# Design review: a minibinder for antibiotic biosynthesis monooxygenase

The target is an antibiotic biosynthesis monooxygenase from Myxococcota.

Target sequence: MNEEIVWTLDGDIREGKQDELRALLSRASESVESEEAGTLGWEMFLSEDGTKLHALERYADSKAALAHLGGFAKIAKDFMAMVEVTGFAVYGAASEELRAAIADWQPRYHAPFGGFRR

Starting binder: SVEDLPPEEQREYRRRRKPRIWAMFASIAAALIRVYLRDAAKNNPPNRAIGQAAINVLDFLPELKKSP

Here is the predicted structure of the unmutated complex.
């Protein structure tokens, strides 16, 4: 059974905040890559018109995802000041603890159904 | 749906979401602590990433509580 957790986060970038957000996410990406062995992918995408953020994040398991959320506390205030979150989708068999931790974010959960990932 | 609410209630709803950052991270801290203690009770090796993440949240909770 694949224990990996993938999630996507969609958000509207507040007017005038794209450059500041890029700088924040660049610093966060460096920290995540160096400090979080269980975060297997952490990728930020911009809509073609530059107004929306789409995050694609991959974790080795629910514990790795929880550990990342703990690290996110450091930048959460600044991030939320720049981005209005409009969607959150979770893929994988999220543990009871992970589900409890993110319930306020109203995630749409998607259970494994087939396919593979290298 | 928030869009169905009168404009004043829409603003109040969004205002409440901002103060809820603290509550969201309190929930995250609780989950981290629960996982750490459960693993320790099963004689599993301590997960250092989980322990450090819990410390991170606890260190930042006071800052998040002061958010408007």

All structures and effects on binding described here are computed predictions, not measurements.

## 1. R14Q

The binder's R14, on helix 1, makes no lasting contact with the target. Glutamine in its place is predicted to be tolerated. Q14 is equally uninvolved, so this charge probably matters little. The starting binder remains the working design.

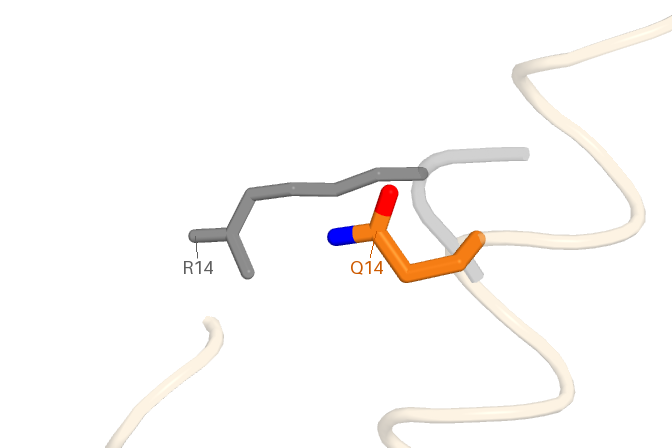
R14Q, with the old binder overlaid on the new pose and no target residue near enough to draw; close-ups show old side chains in gray, new ones in orange and target residues in blue. Dashes in these pictures mark polar contacts in a single prediction; a bond that most other predictions lack is treated as absent in the text.

## 2. I21V

I21 on helix 1 rests against the target's M80, and valine shortens it by one carbon. The change is predicted to be tolerated, without benefit, and is not kept. V21 only grazes M80, which suggests that a snug fit here is not essential.

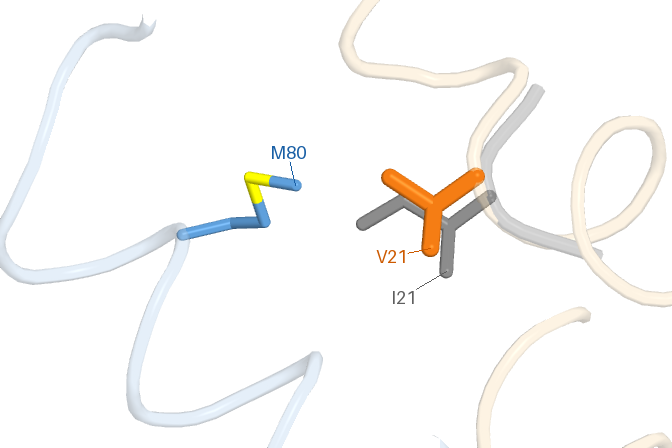
I21V beside the target's M80.

## 3. A53G

This mutant removes the methyl group of A53, which sits on helix 2 against the target's A67. It is predicted to be advantageous and becomes the working design. G53 lightly brushes the target's A67 and G70. Glycine usually costs helix stability, but here it may let the binder and target helices settle together more easily.

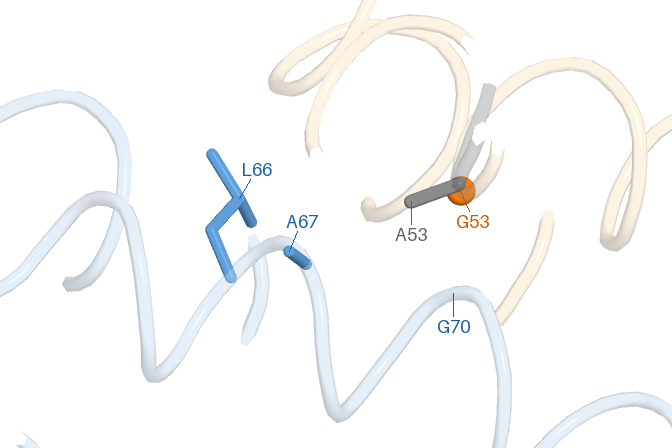
A53G with the target's L66, A67 and G70.

## 4. I50R

I50, on helix 2, lies against the target's K63. Arginine here is predicted to be severely damaging, and I50 stays. The mutant has no reliable bound arrangement from which to read contacts. A plausible cause is the exchange of nonpolar packing for a long, positive side chain beside a lysine.

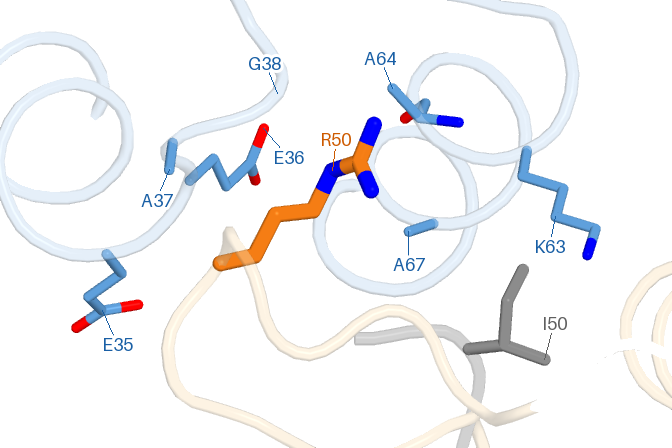
I50R overlaid on the earlier pose, with target residues including K63, A64 and A67.

## 5. I28R

Arginine replaces I28, which reaches from helix 1 to the target's L69 and A101. The change is predicted to be highly damaging and is dropped. The binder can no longer be placed with confidence, probably because these nonpolar neighbours offer nothing to offset a buried charge.

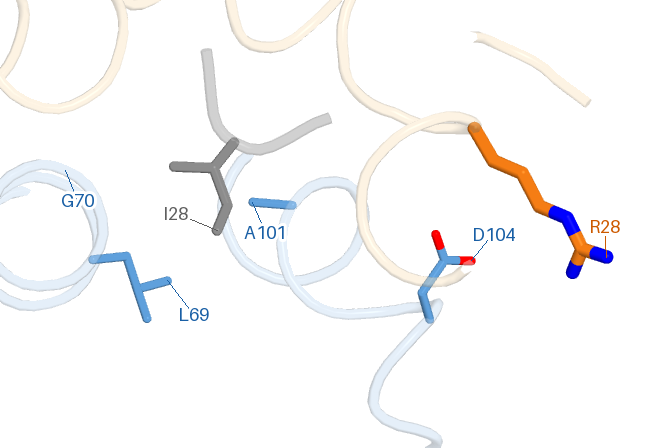
I28R overlaid on the earlier pose, with the target's L69, G70, A101 and D104.

## 6. P19A+A23R+L37E+N43D

On helix 1, A23 grazes the target's D104, while P19 and L37 have no steady target partner; neither does N43, in a loop. Together the changes are predicted to be advantageous, and all enter the working design.

R23 still only grazes D104, and the other three remain out of contact. Elsewhere, the binder's Y13 gains a hydrogen bond to the target's E84, R17 gains one to the backbone of M80, and S27 meets A101. The binder's A31 and F60 lose contact with E97 and K74, respectively. Removing proline may regularize helix 1, and arginine may suit the nearby aspartate, but no single change can be credited.

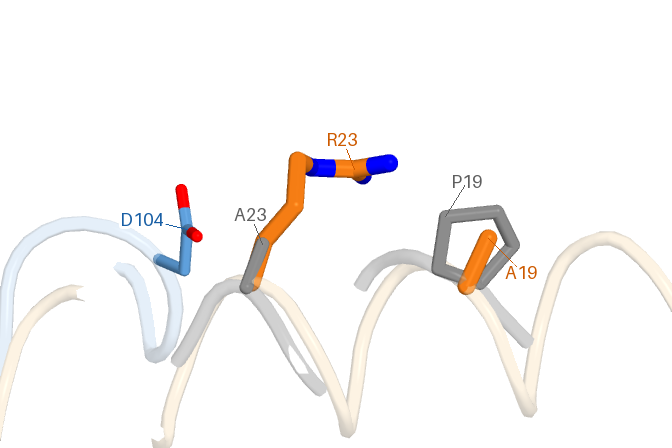
A23R and P19A, with the target's D104.

## 7. I21E+F25R+R38I+N47D

On helix 1, I21 touches the target's M80, F25 nestles against F72, A73 and A76, and R38 forms a salt bridge with E97 while lying near K63. N47, on helix 2, hydrogen-bonds to that same lysine. This mutant is predicted to be severely damaging and is set aside. No dependable complex emerges. Placing two charges on a hydrophobic patch is a likely cause, though the lost polar partners could also contribute.

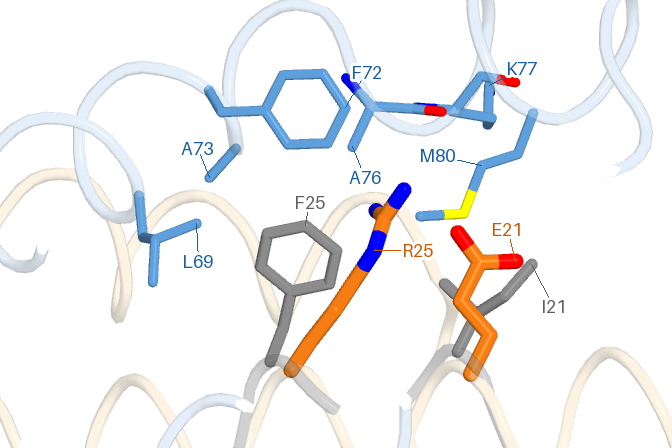
F25R and I21E overlaid on the earlier pose, with target residues including F72, A73, A76 and M80.

## 8. A31F

In the working design, A31 on helix 1 fits against the target's L66 and A101. Enlarging it to phenylalanine is predicted to be strongly damaging, so alanine stays. F31 reaches the target's E97, A100 and A101, but the binder's S27 loses A101 and its V35 loses L66. The ring seems to act as a wedge where the surfaces need to lie close.

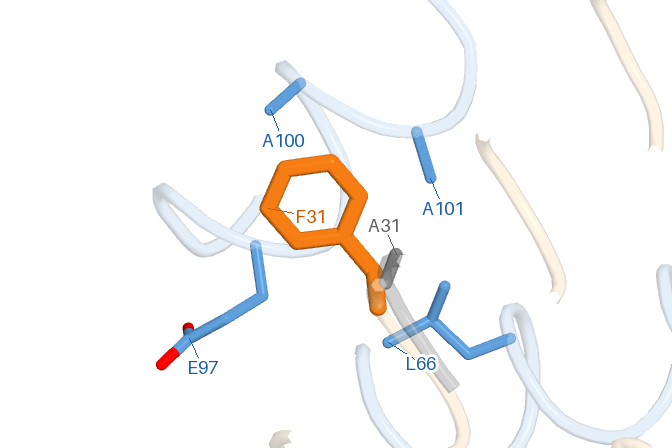
A31F among the target's L66, E97, A100 and A101.

## 9. F25L

Leucine replaces the helix 1 ring that contacts the target's F72, A73 and A76. This is predicted to be tolerated, and the working design keeps F25. L25 holds A73 and A76 but loses F72. The binder's Y13 picks up the target's R14, its R17 trades the M80 backbone bond for contact with A81, and its F60 leaves K77. A smaller hydrophobic side chain appears sufficient here.

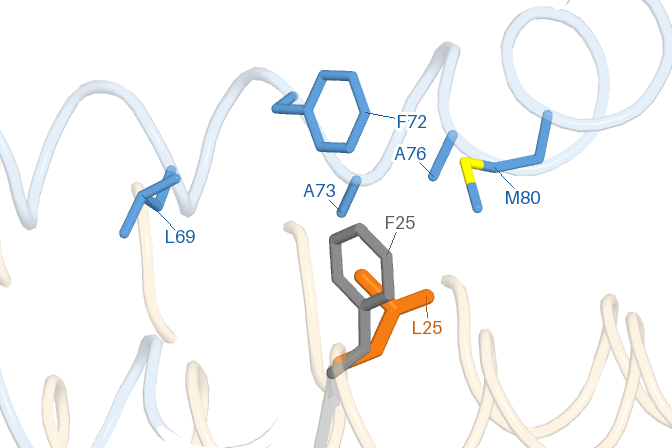
F25L with the target's L69, F72, A73, A76 and M80.

## 10. R20N

R20 on helix 1 only skims the target's D104. The change to asparagine is predicted to be neutral and is not carried forward. N20 has no steady partner, the binder's R17 loses its bond to the M80 backbone, and its F60 leaves K77. These contacts appear dispensable in this setting.

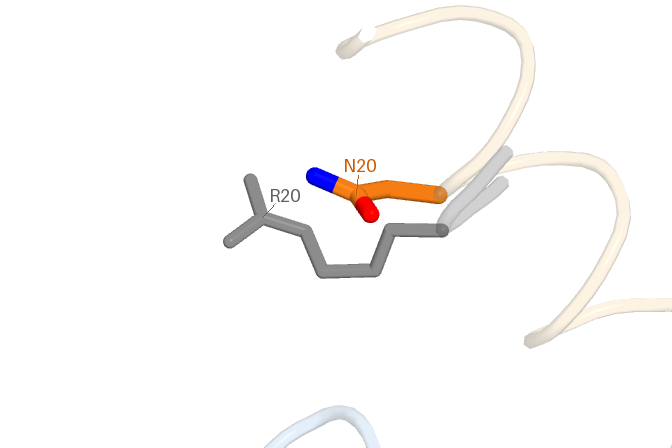
R20N, with no target residue near enough to draw.

## 11. N56P

N56 lies within helix 2, against the target's K74. Proline there is predicted to be damaging and is rejected. P56 still touches K74, and the binder gains contacts with the target's R14, A81 and E97. However, the binder's I28, V35 and N47 lose A101, L66 and K63, respectively. Proline cannot donate a backbone hydrogen bond, so it may distort the helix and shift the wider interface.

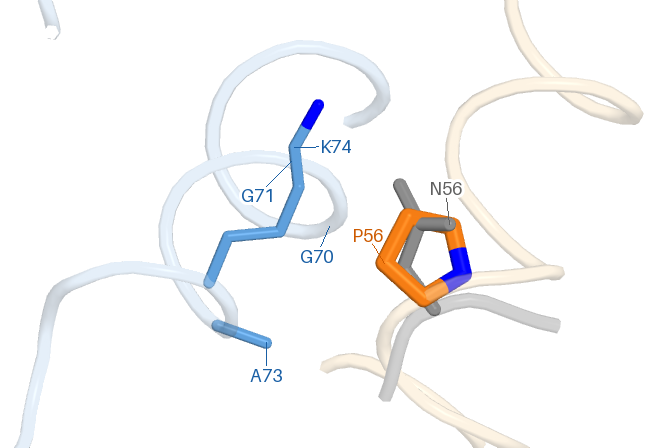
N56P with the target's G70, G71, A73 and K74.

## 12. R17D+R34F+R38A+A49P

On helix 1, R17 pairs with the target's E84 and bonds to the M80 backbone, close to the target's R14. R34 brushes E96 and E97, R38 pairs with E97, and A49 on helix 2 grazes A67. The combination is predicted to be highly damaging and is discarded. Its placement on the target is uncertain. Lost salt bridges, repulsion from E84 and a proline within a helix are all possible causes that this mutant cannot separate.

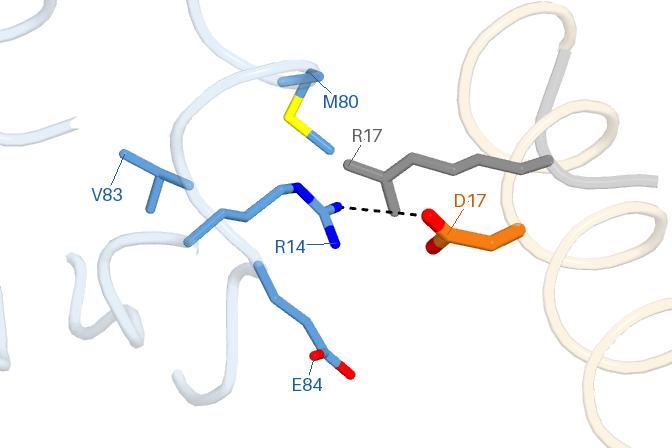
R17D with the target's R14, M80, V83 and E84.

## 13. I21V+A31R+N47K+F60E

From helix 1, I21 contacts the target's M80, and A31 contacts L66 and A101. From helix 2, N47 bonds to K63, and F60 rests on A73 and K77. Changing all four is predicted to be severely damaging, and the working design stands. No trustworthy pose results. I21V is tolerated alone, which points toward the others: R31 may crowd its site as F31 seems to, K47 may repel K63, and E60 gives up a nonpolar ring.

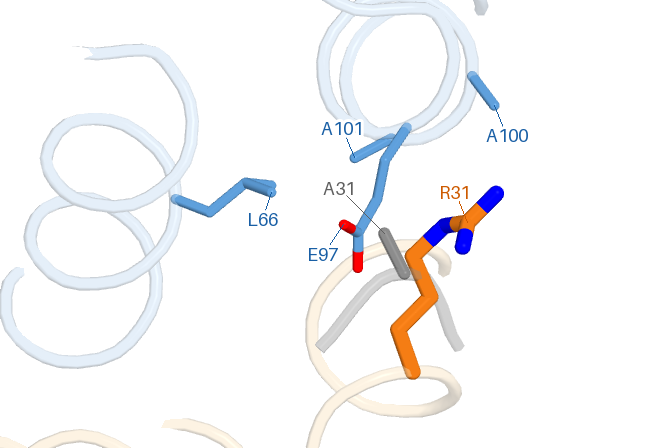
A31R with the target's L66, E97, A100 and A101.

## 14. R34K+R38Y+I50E+S67Y

R34 and R38 on helix 1 face the target's E97, with R38 forming a salt bridge. I50 on helix 2 now covers K63, L66 and A67, and the binder's loop residue S67 touches and hydrogen-bonds to K77. This set is predicted to be strongly damaging and is not adopted. The bound geometry is unresolved. Together with I50R, it hints that position 50 needs nonpolar packing more than either charge, although the other changes may share the blame.

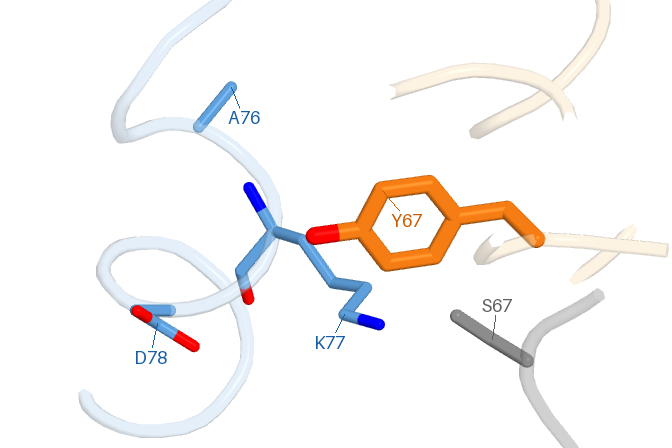
S67Y overlaid on the earlier pose, with the target's A76, K77 and D78.

## 15. P62V

P62, late in helix 2, has no steady target contact. Valine is predicted to be advantageous and joins the working design. V62 also stays off the target, but contacts shift on helix 1. R20 gains a salt bridge to the target's E84, R23 settles against D104, and F25 exchanges A73 for W105, while A31 and V35 lose L66. A more regular helix 2 may reseat the binder, though local contacts do not explain the gain.

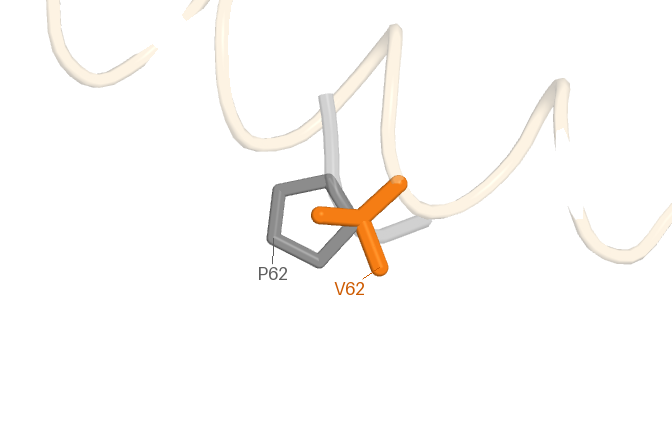
P62V, with no target residue within drawing range.

## 16. D39W

D39 on helix 1 forms a salt bridge with the target's K63. Swapping it for tryptophan is predicted to be damaging, so D39 remains. W39 lies against K63, and the binder's R38 is no longer close to that like charge. Neither effect seems to make up for the lost ion pair.

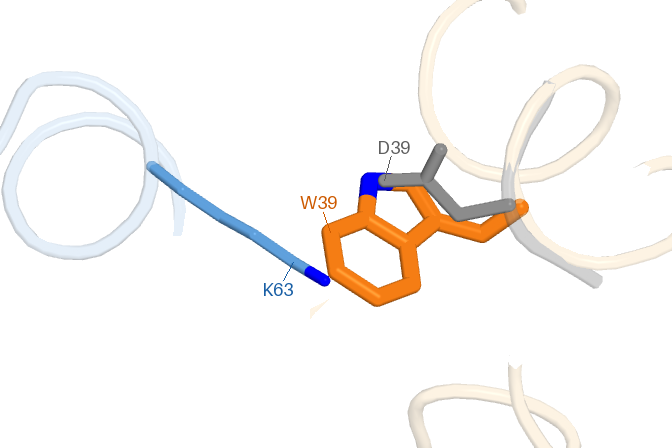
D39W beside the target's K63.

## 17. R23K

R23 on helix 1 now both rests against the target's D104 and forms a salt bridge with it. Lysine is predicted to be tolerated, with no gain, and R23 is retained. K23 keeps the contact without the salt bridge, suggesting that this ion pair contributes little.

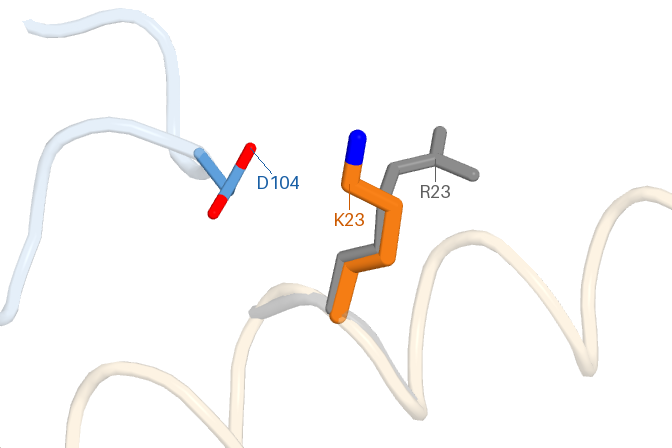
R23K beside the target's D104.

## The final design

The best design is mutant 15, which carries P19A+A23R+L37E+N43D+A53G+P62V. Relative to the start, these changes together are predicted to be strongly advantageous, and the interface is modelled with confidence.

Final binder: SVEDLPPEEQREYRRRRKARIWRMFASIAAALIRVYERDAAKDNPPNRAIGQGAINVLDFLVELKKSP

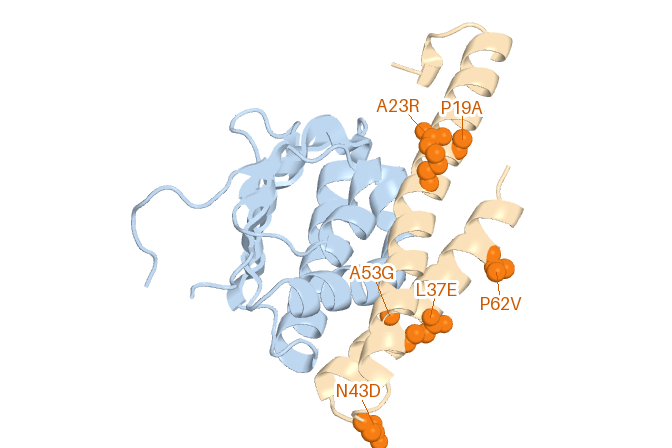
The final complex, with the target in pale blue, the binder in pale orange and side chains that differ from the start as orange spheres.

## What this target wants from a binder

The predictions favor a hydrophobic face spread across two helices. The binder's I28 meets the target's L69, A101 and W105, and its I50 covers K63, L66 and A67. Arginine at either position is predicted to be severely damaging. Binder positions 21 and 25, facing M80 and the patch around A76, accept somewhat smaller nonpolar side chains. Small residues are favored where the surfaces approach closely: alanine at 31 and glycine at 53.

Among the surrounding polar contacts, an acid at binder position 39, opposite K63, has the clearest support, while position 23 takes arginine or lysine. The binder's R17 and R38 pair with E84 and E97 in the model, but neither is tested alone.

The predictions also favor helices without internal prolines, even at positions away from the target, as P62V and N56P indicate. They argue against charge in the hydrophobic face, bulk at position 31, and trading the salt bridge with the target's K63 for a large aromatic ring.